# Reading a minibinder's interface with acyl-CoA thioesterase

The target, acyl-CoA thioesterase: MSAGADPGPAGICILRRVEWMDTDAAGIWHWTTAMRFAEAAEAELHTALGIVDRTFGVTPRLAVAAEFRAPLRFNDLVRIDFRVDRVGRSSVAYAFTLARDDVLAAEGRVTTCLVEGAGGRARPWPDDLRAALEHGGRREPAPAA

The starting binder, 63 residues long: SIEREVVERNGTKLTIEREGDTVRIYVKSPDGILPVKLNAVGKRVTVERTDEPNLWKITIEKL

Predicted complex (target, then binder):
């Protein structure tokens, strides 16, 4: 692929609100909310790439890491930026940020692995799925049905 | 020195180790689902599978 033709790694930006169930008694978000938002962004990206029917259910998480820099509170509108960082043989690493207005609330990484069926062994990315992740470029969320 | 606490509930076992400013939580659960909720502002949280089936490791470090 020529350098001038590559749209770059797949990525997406979505908006979500902090739900009441996402917060502790002090009204501050739990760390697991970041995981929920990252999962939502991944699902939206795979849908926009047209690959969700082939990936969800067979891409379990291997690792998640995040640095939490500022609190979020109930009903905050959060901008989630989620993009492919690197595609391995059977794995993919994503980088994400969570922001409210101009405040960076968290940033992190998610690594998943392609497996044969639910609970199956790792298998290599088919070339077309690899290309979608590595070269899918920035995507807009799919319209609600 | 490492301070250790074990909590077990409904088939899920949590082993919590504290060493300095680092907290490690090992979660053993057949379903792999973890209900550990905490305020993580100012911290780095890492969740990773271990080599042992159904055992997850959570590391919480001060930024």

The target's site includes a strand from Leu62 to Phe68, helical residues Trp31 and Met35, and neighbouring loops. The binder's fourth strand pairs with that strand through backbone hydrogen bonds, while the preceding binder loop lies against Trp31.

All structures and binding effects here are computed rather than measured. Each variant is made from the best design so far, the current lead, and compared with it. Edited residues are always the binder's; their partners are the target's unless stated otherwise.

## 1. Leu38Phe

Leu38, in the binder's loop, packs against Trp31 and shares a backbone hydrogen bond with it. What consequence does Leu38Phe have for binding?

Prediction: Binding becomes stronger, and this variant becomes the current lead. Phenylalanine keeps both contacts, and its flat ring probably suits the tryptophan better.

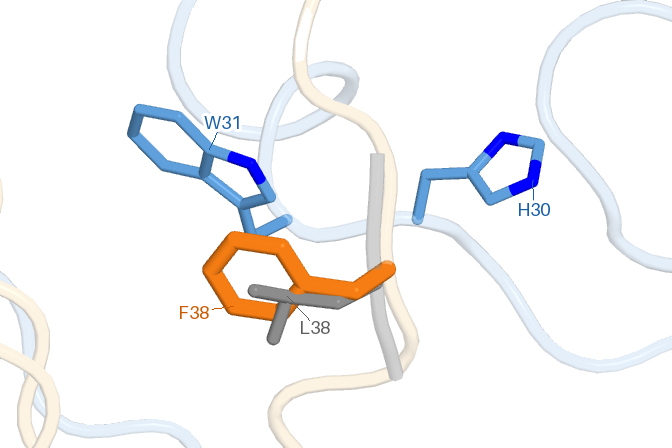
Leu38Phe beside target His30 and Trp31, with the old side chain gray, the new one orange and target residues blue. Here and below, any dashes link polar atoms that lie close in one sampled model; the text counts only contacts that most of the models share.

## 2. Val41Leu

Loop residue Val41 rests on Ala70 and Pro71. Is a colleague right to suspect that Val41Leu binds more poorly?

Prediction: No, binding is comparable, and valine stays. Leucine also reaches Arg69, without evident benefit.

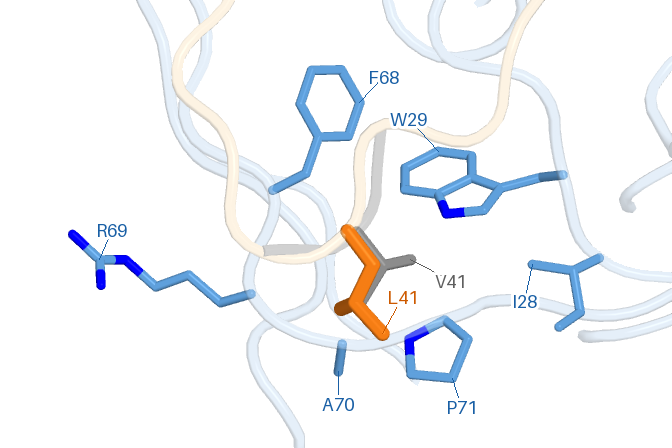
Val41Leu with target Arg69, Ala70 and Pro71.

## 3. Phe38Trp

Phe38 lies against Trp31 and bonds to its backbone. Does Phe38Trp push affinity up or down?

Prediction: Down, so phenylalanine stays. Tryptophan makes the same contacts, which leaves the loss unexplained; its larger ring system may fit less comfortably.

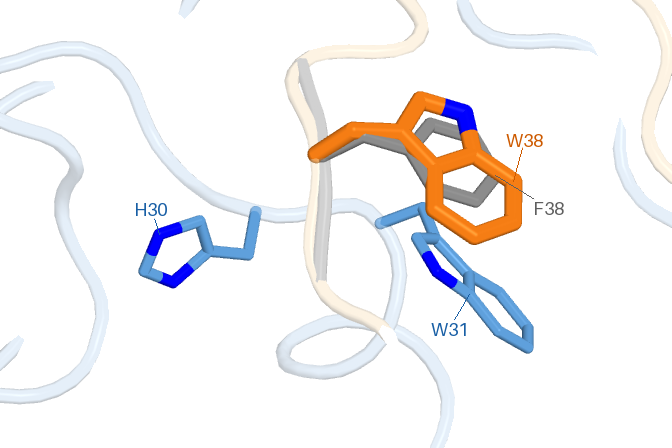
Phe38Trp near target His30 and Trp31.

## 4. Arg44Lys

Arg44, on the binder's pairing strand, packs against Glu67 and forms a salt bridge with it. Is binding preserved, improved or reduced following Arg44Lys?

Prediction: Preserved, and the current lead stands. Lysine keeps the packing but loses the salt bridge, suggesting that this particular bridge contributes little.

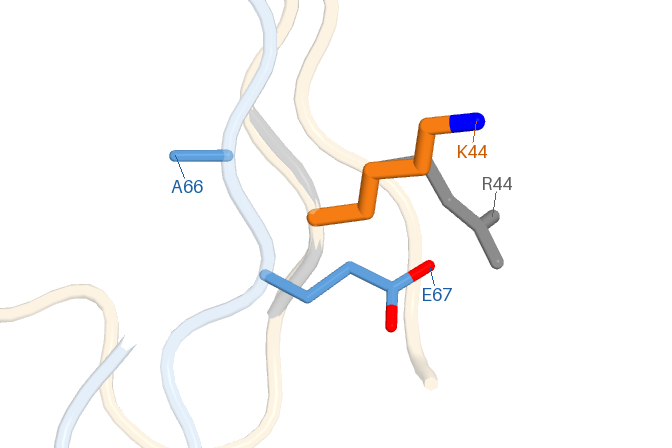
Arg44Lys beside target Ala66 and Glu67.

## 5. Asn39Gln

Loop residue Asn39 touches Ile28. Does Asn39Gln leave affinity intact?

Prediction: Yes, though with no gain, so asparagine stays. Glutamine still touches Ile28, and there appears to be room for either amide.

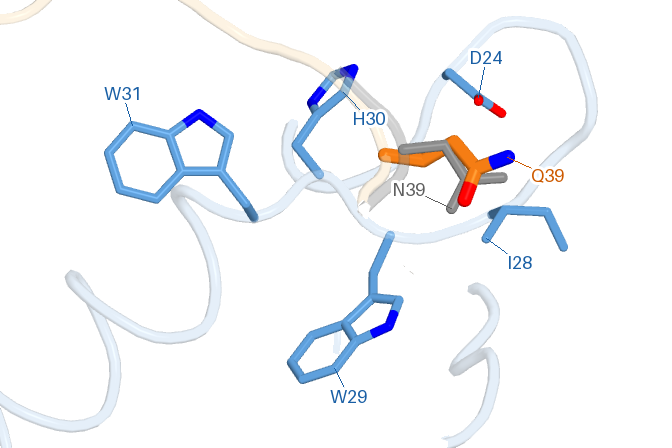
Asn39Gln among target Asp24, Ile28, Trp29 and His30.

## 6. Phe38Asp

Phe38 meets Trp31 through both ring and backbone. What does Phe38Asp do to binding?

Prediction: Binding weakens, and the edit is dropped. Aspartate keeps the backbone bond but not the packing, and binder Val36 loses its hydrogen bond to Trp31. New contacts, from binder Ala40 to Trp31 and binder Val47 to Met35, do not compensate. A short, charged side chain is probably a poor cover for tryptophan.

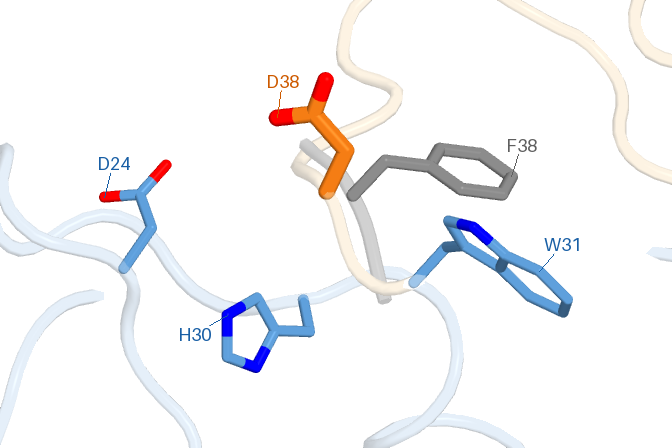
Phe38Asp with target Asp24, His30 and Trp31.

## 7. Ala40Gly

Ala40, in the loop, sets its methyl group against Phe68. A colleague expects Ala40Gly to bind more poorly; do you agree?

Prediction: Binding is comparable, and alanine is retained. Glycine only grazes Trp31 and Phe68, so the methyl contact seems dispensable.

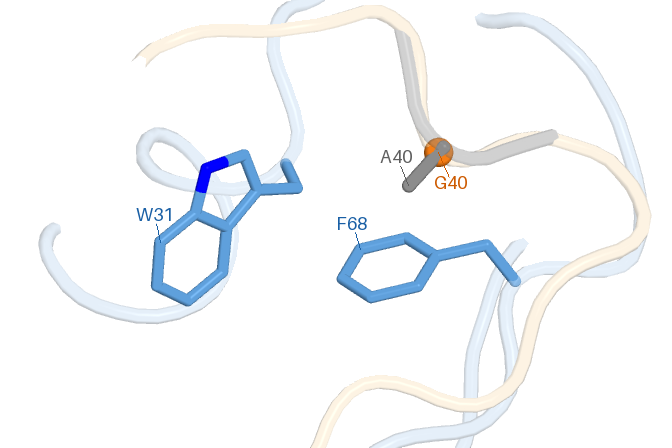
Ala40Gly near target Trp31 and Phe68.

## 8. Val47Ala

Strand residue Val47 packs against Trp31 and pairs with the backbone of Val64. Which way does Val47Ala move affinity?

Prediction: Up, and the variant becomes the current lead. Alanine keeps both contacts, and binder Leu34 now reaches Trp31 too. Trimming the branched side chain may let the surfaces settle together.

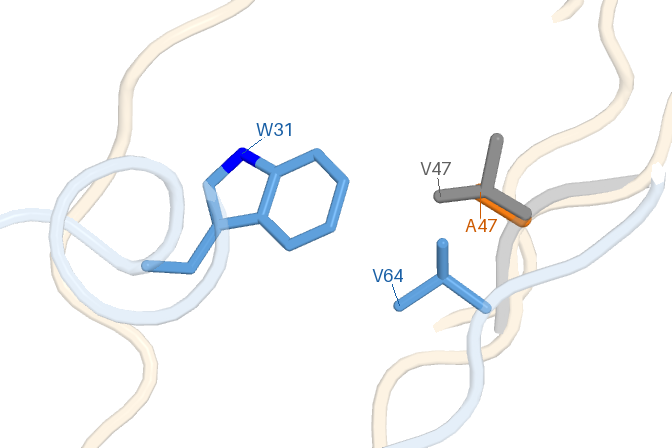
Val47Ala with target Trp31 and Val64.

## 9. Pro35Asp

The binder's Pro35, in the loop, has no lasting contact with the target. Does Pro35Asp preserve, improve or reduce binding?

Prediction: It improves binding and is carried forward. Aspartate makes no lasting contact either, and binder Asn39 no longer packs on Ile28. The contacts do not explain the gain; a change in the loop's preferred shape is one possibility.

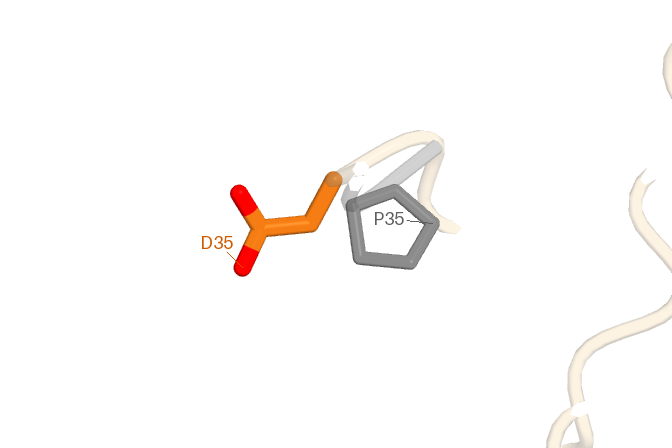
Pro35Asp, with no target residue near enough to be drawn.

## 10. Ala47Tyr

Ala47 touches Trp31 and bonds to the Val64 backbone. Does affinity survive Ala47Tyr intact?

Prediction: No, it drops sharply, and alanine stays. Tyrosine keeps the bond and packs against Trp31, Met35 and Val64. However, binder Arg49 loses its packing on Leu62, and binder Trp56 leaves Arg61 and Leu62. The ring probably acts as a wedge, gaining local contacts while prying its neighbours away.

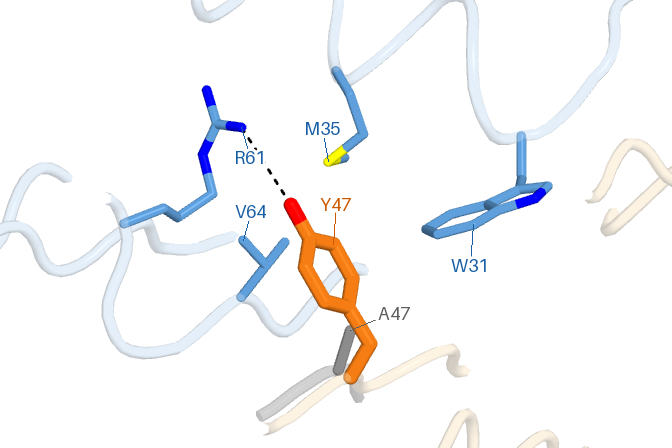
Ala47Tyr among target Trp31, Met35, Arg61 and Val64.

## 11. Arg49Glu

Strand residue Arg49 packs on Leu62 and hydrogen-bonds to the backbones of both Arg61 and Leu62. What follows for binding from Arg49Glu?

Prediction: Binding becomes weaker, so arginine stays. Only the backbone pairing with Leu62 survives. Glutamate is shorter and cannot donate a side-chain hydrogen bond to a carbonyl, which likely accounts for the loss.

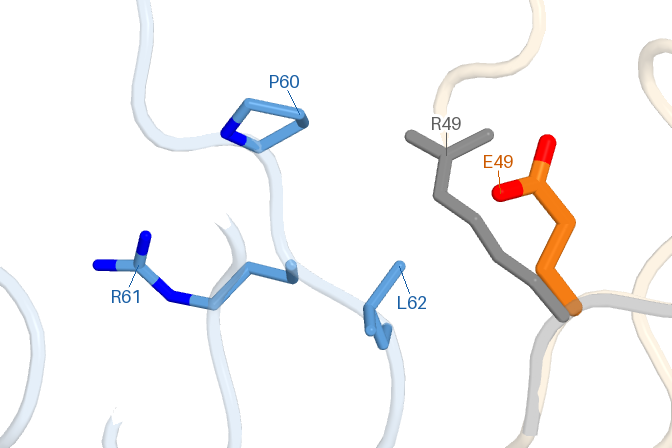
Arg49Glu beside target Pro60, Arg61 and Leu62.

## 12. Glu48Arg

Glu48, on the same strand, just brushes Leu62 and Ala63. Is it true, as a colleague thinks, that Glu48Arg binds more poorly?

Prediction: No, binding is about the same, and the current lead stands. Arginine packs on Ala63, but charge seems to matter little at this peripheral position.

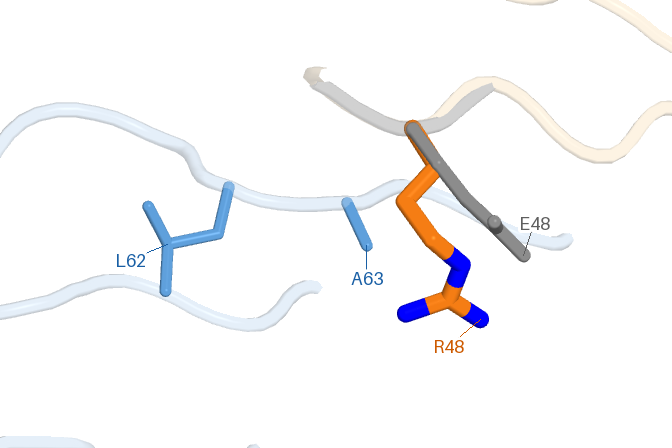
Glu48Arg near target Leu62 and Ala63.

## 13. Ala40Arg

Ala40 sits against Phe68. In your opinion, does Ala40Arg raise or lower affinity?

Prediction: It lowers affinity greatly and is discarded. Arginine makes only a glancing contact with Phe68. Its length, its charge or both may be hard to accommodate beside the aromatic ring.

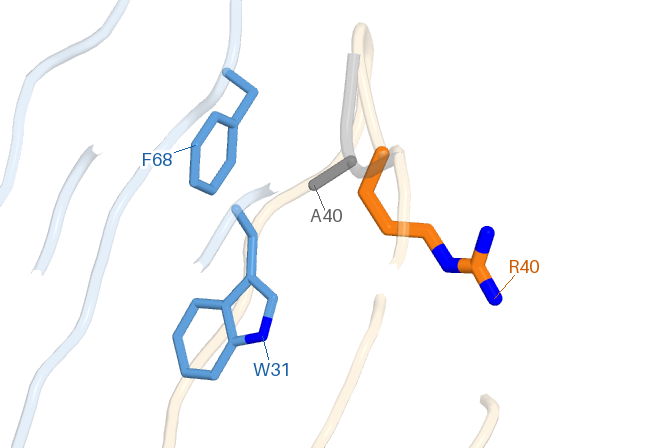
Ala40Arg with target Trp31 and Phe68.

## 14. Ala40Leu

Again the starting point is Ala40 against Phe68. Is binding preserved, improved or reduced by Ala40Leu?

Prediction: Greatly reduced, so alanine stays. The complex cannot be modelled with confidence, so no new contacts can be described. Since glycine is tolerated while both arginine and uncharged leucine fare badly, size is the likely limit.

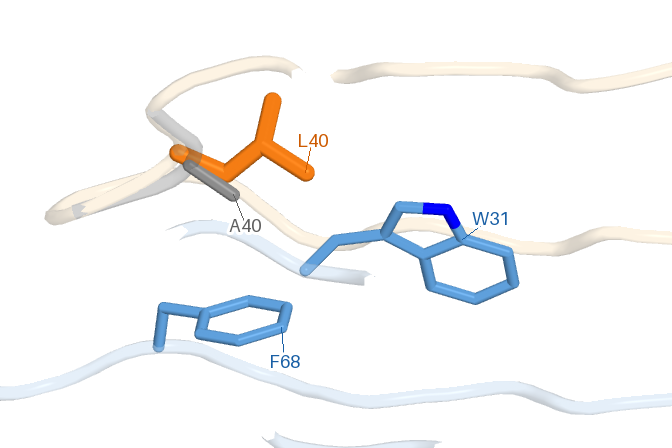
Ala40Leu beside target Trp31 and Phe68.

## 15. Leu34Pro

Loop residue Leu34 packs against Trp31. Does Leu34Pro leave affinity as it is?

Prediction: No, affinity increases, and this variant becomes the current lead. Proline only skims Trp31 and Thr32, but binder Ile33 now packs against Trp31, Met35 and Arg61. Proline's constrained backbone may turn the loop so that its neighbour faces the target.

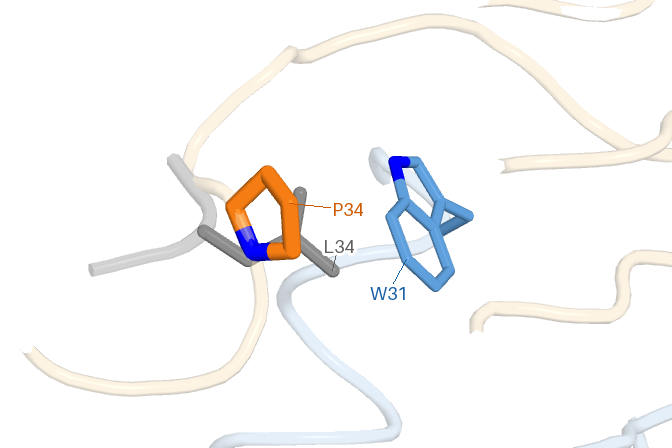
Leu34Pro near target Trp31.

## 16. Val45Tyr

Strand residue Val45 touches both Trp31 and Phe68 and pairs with the backbone of Ala66. How does Val45Tyr affect binding?

Prediction: Binding becomes much weaker, and valine stays. Tyrosine keeps Trp31 and the backbone pairing but loses Phe68. Binder Glu48 gains packing on Ala63, yet three other binder contacts vanish: Ile33 with Met35, Lys37 with His30, and the backbone bond from Phe38 to Trp31. The bulky ring probably displaces the loop.

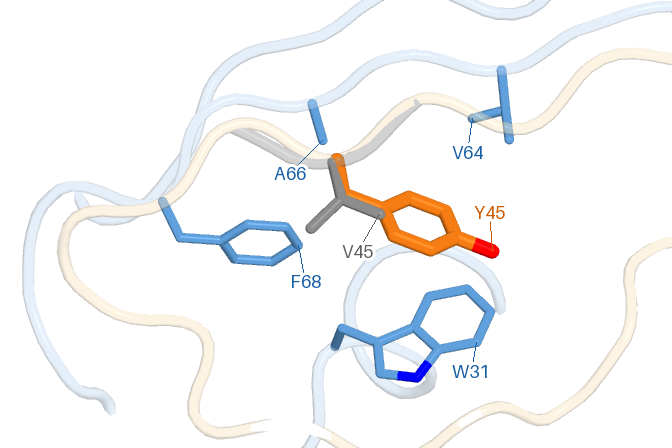
Val45Tyr among target Trp31, Val64, Ala66 and Phe68.

## 17. Trp56Met

Trp56, on the binder's fifth strand, lies against Arg61 and Leu62. Would you side with a colleague who expects Trp56Met to bind more poorly?

Prediction: The colleague is right, by a wide margin, and tryptophan stays. Methionine holds no steady contact, and binder Ile33 slips off Met35. A thin, flexible chain apparently cannot replace the broad indole surface.

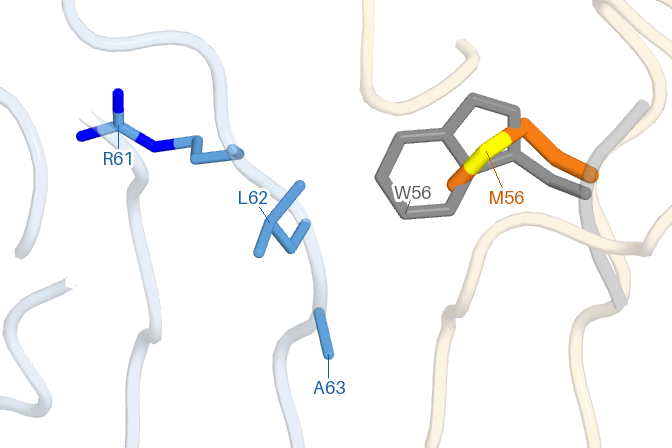
Trp56Met with target Arg61, Leu62 and Ala63.

## 18. Ala47Gly

In the current lead, Ala47 contributes only its backbone bond to Val64. Does Ala47Gly send affinity up or down?

Prediction: Neither, it seems, and alanine is kept. Glycine preserves the bond. Together with the valine and tyrosine results, this suggests that position 47 mainly needs to stay small.

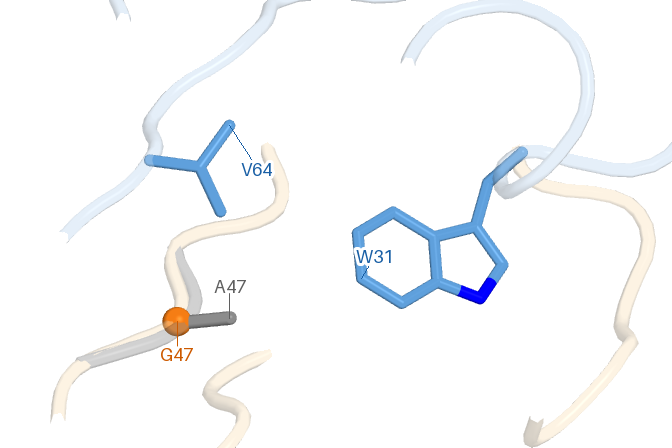
Ala47Gly near target Trp31 and Val64.

## What this target wants

The best design overall is variant 15, which carries Leu34Pro + Pro35Asp + Leu38Phe + Val47Ala. It is predicted to bind far better than the start, with a confidently modelled interface.

Its sequence: SIEREVVERNGTKLTIEREGDTVRIYVKSPDGIPDVKFNAVGKRVTAERTDEPNLWKITIEKL

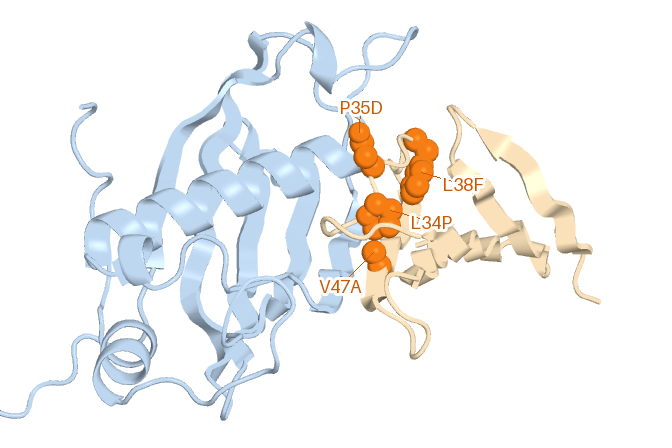
The final complex, with the target pale blue, the binder pale orange and side chains that differ from the start as orange spheres.

The predictions favor a binder strand that pairs with the backbone of target Leu62, Val64, Ala66 and Phe68, together with nonpolar cover for target Trp31. On the binder, that cover comes from Ile33, a compact Val45 and position 38, where phenylalanine does better than leucine, tryptophan or aspartate. In the loop, Pro34 and Asp35 are favored, probably through shape more than direct contact. Near target Arg61 and Leu62, the predictions favor the broad ring of binder Trp56 and the long, hydrogen-bond-donating Arg49.

Binder positions 39, 41, 44 and 48 tolerate the one substitution tried at each, while 40 and 47 do best with alanine or glycine. The largest predicted losses, and so the changes to avoid, come from adding bulk at 40, 45 or 47 and from giving up the tryptophan at 56.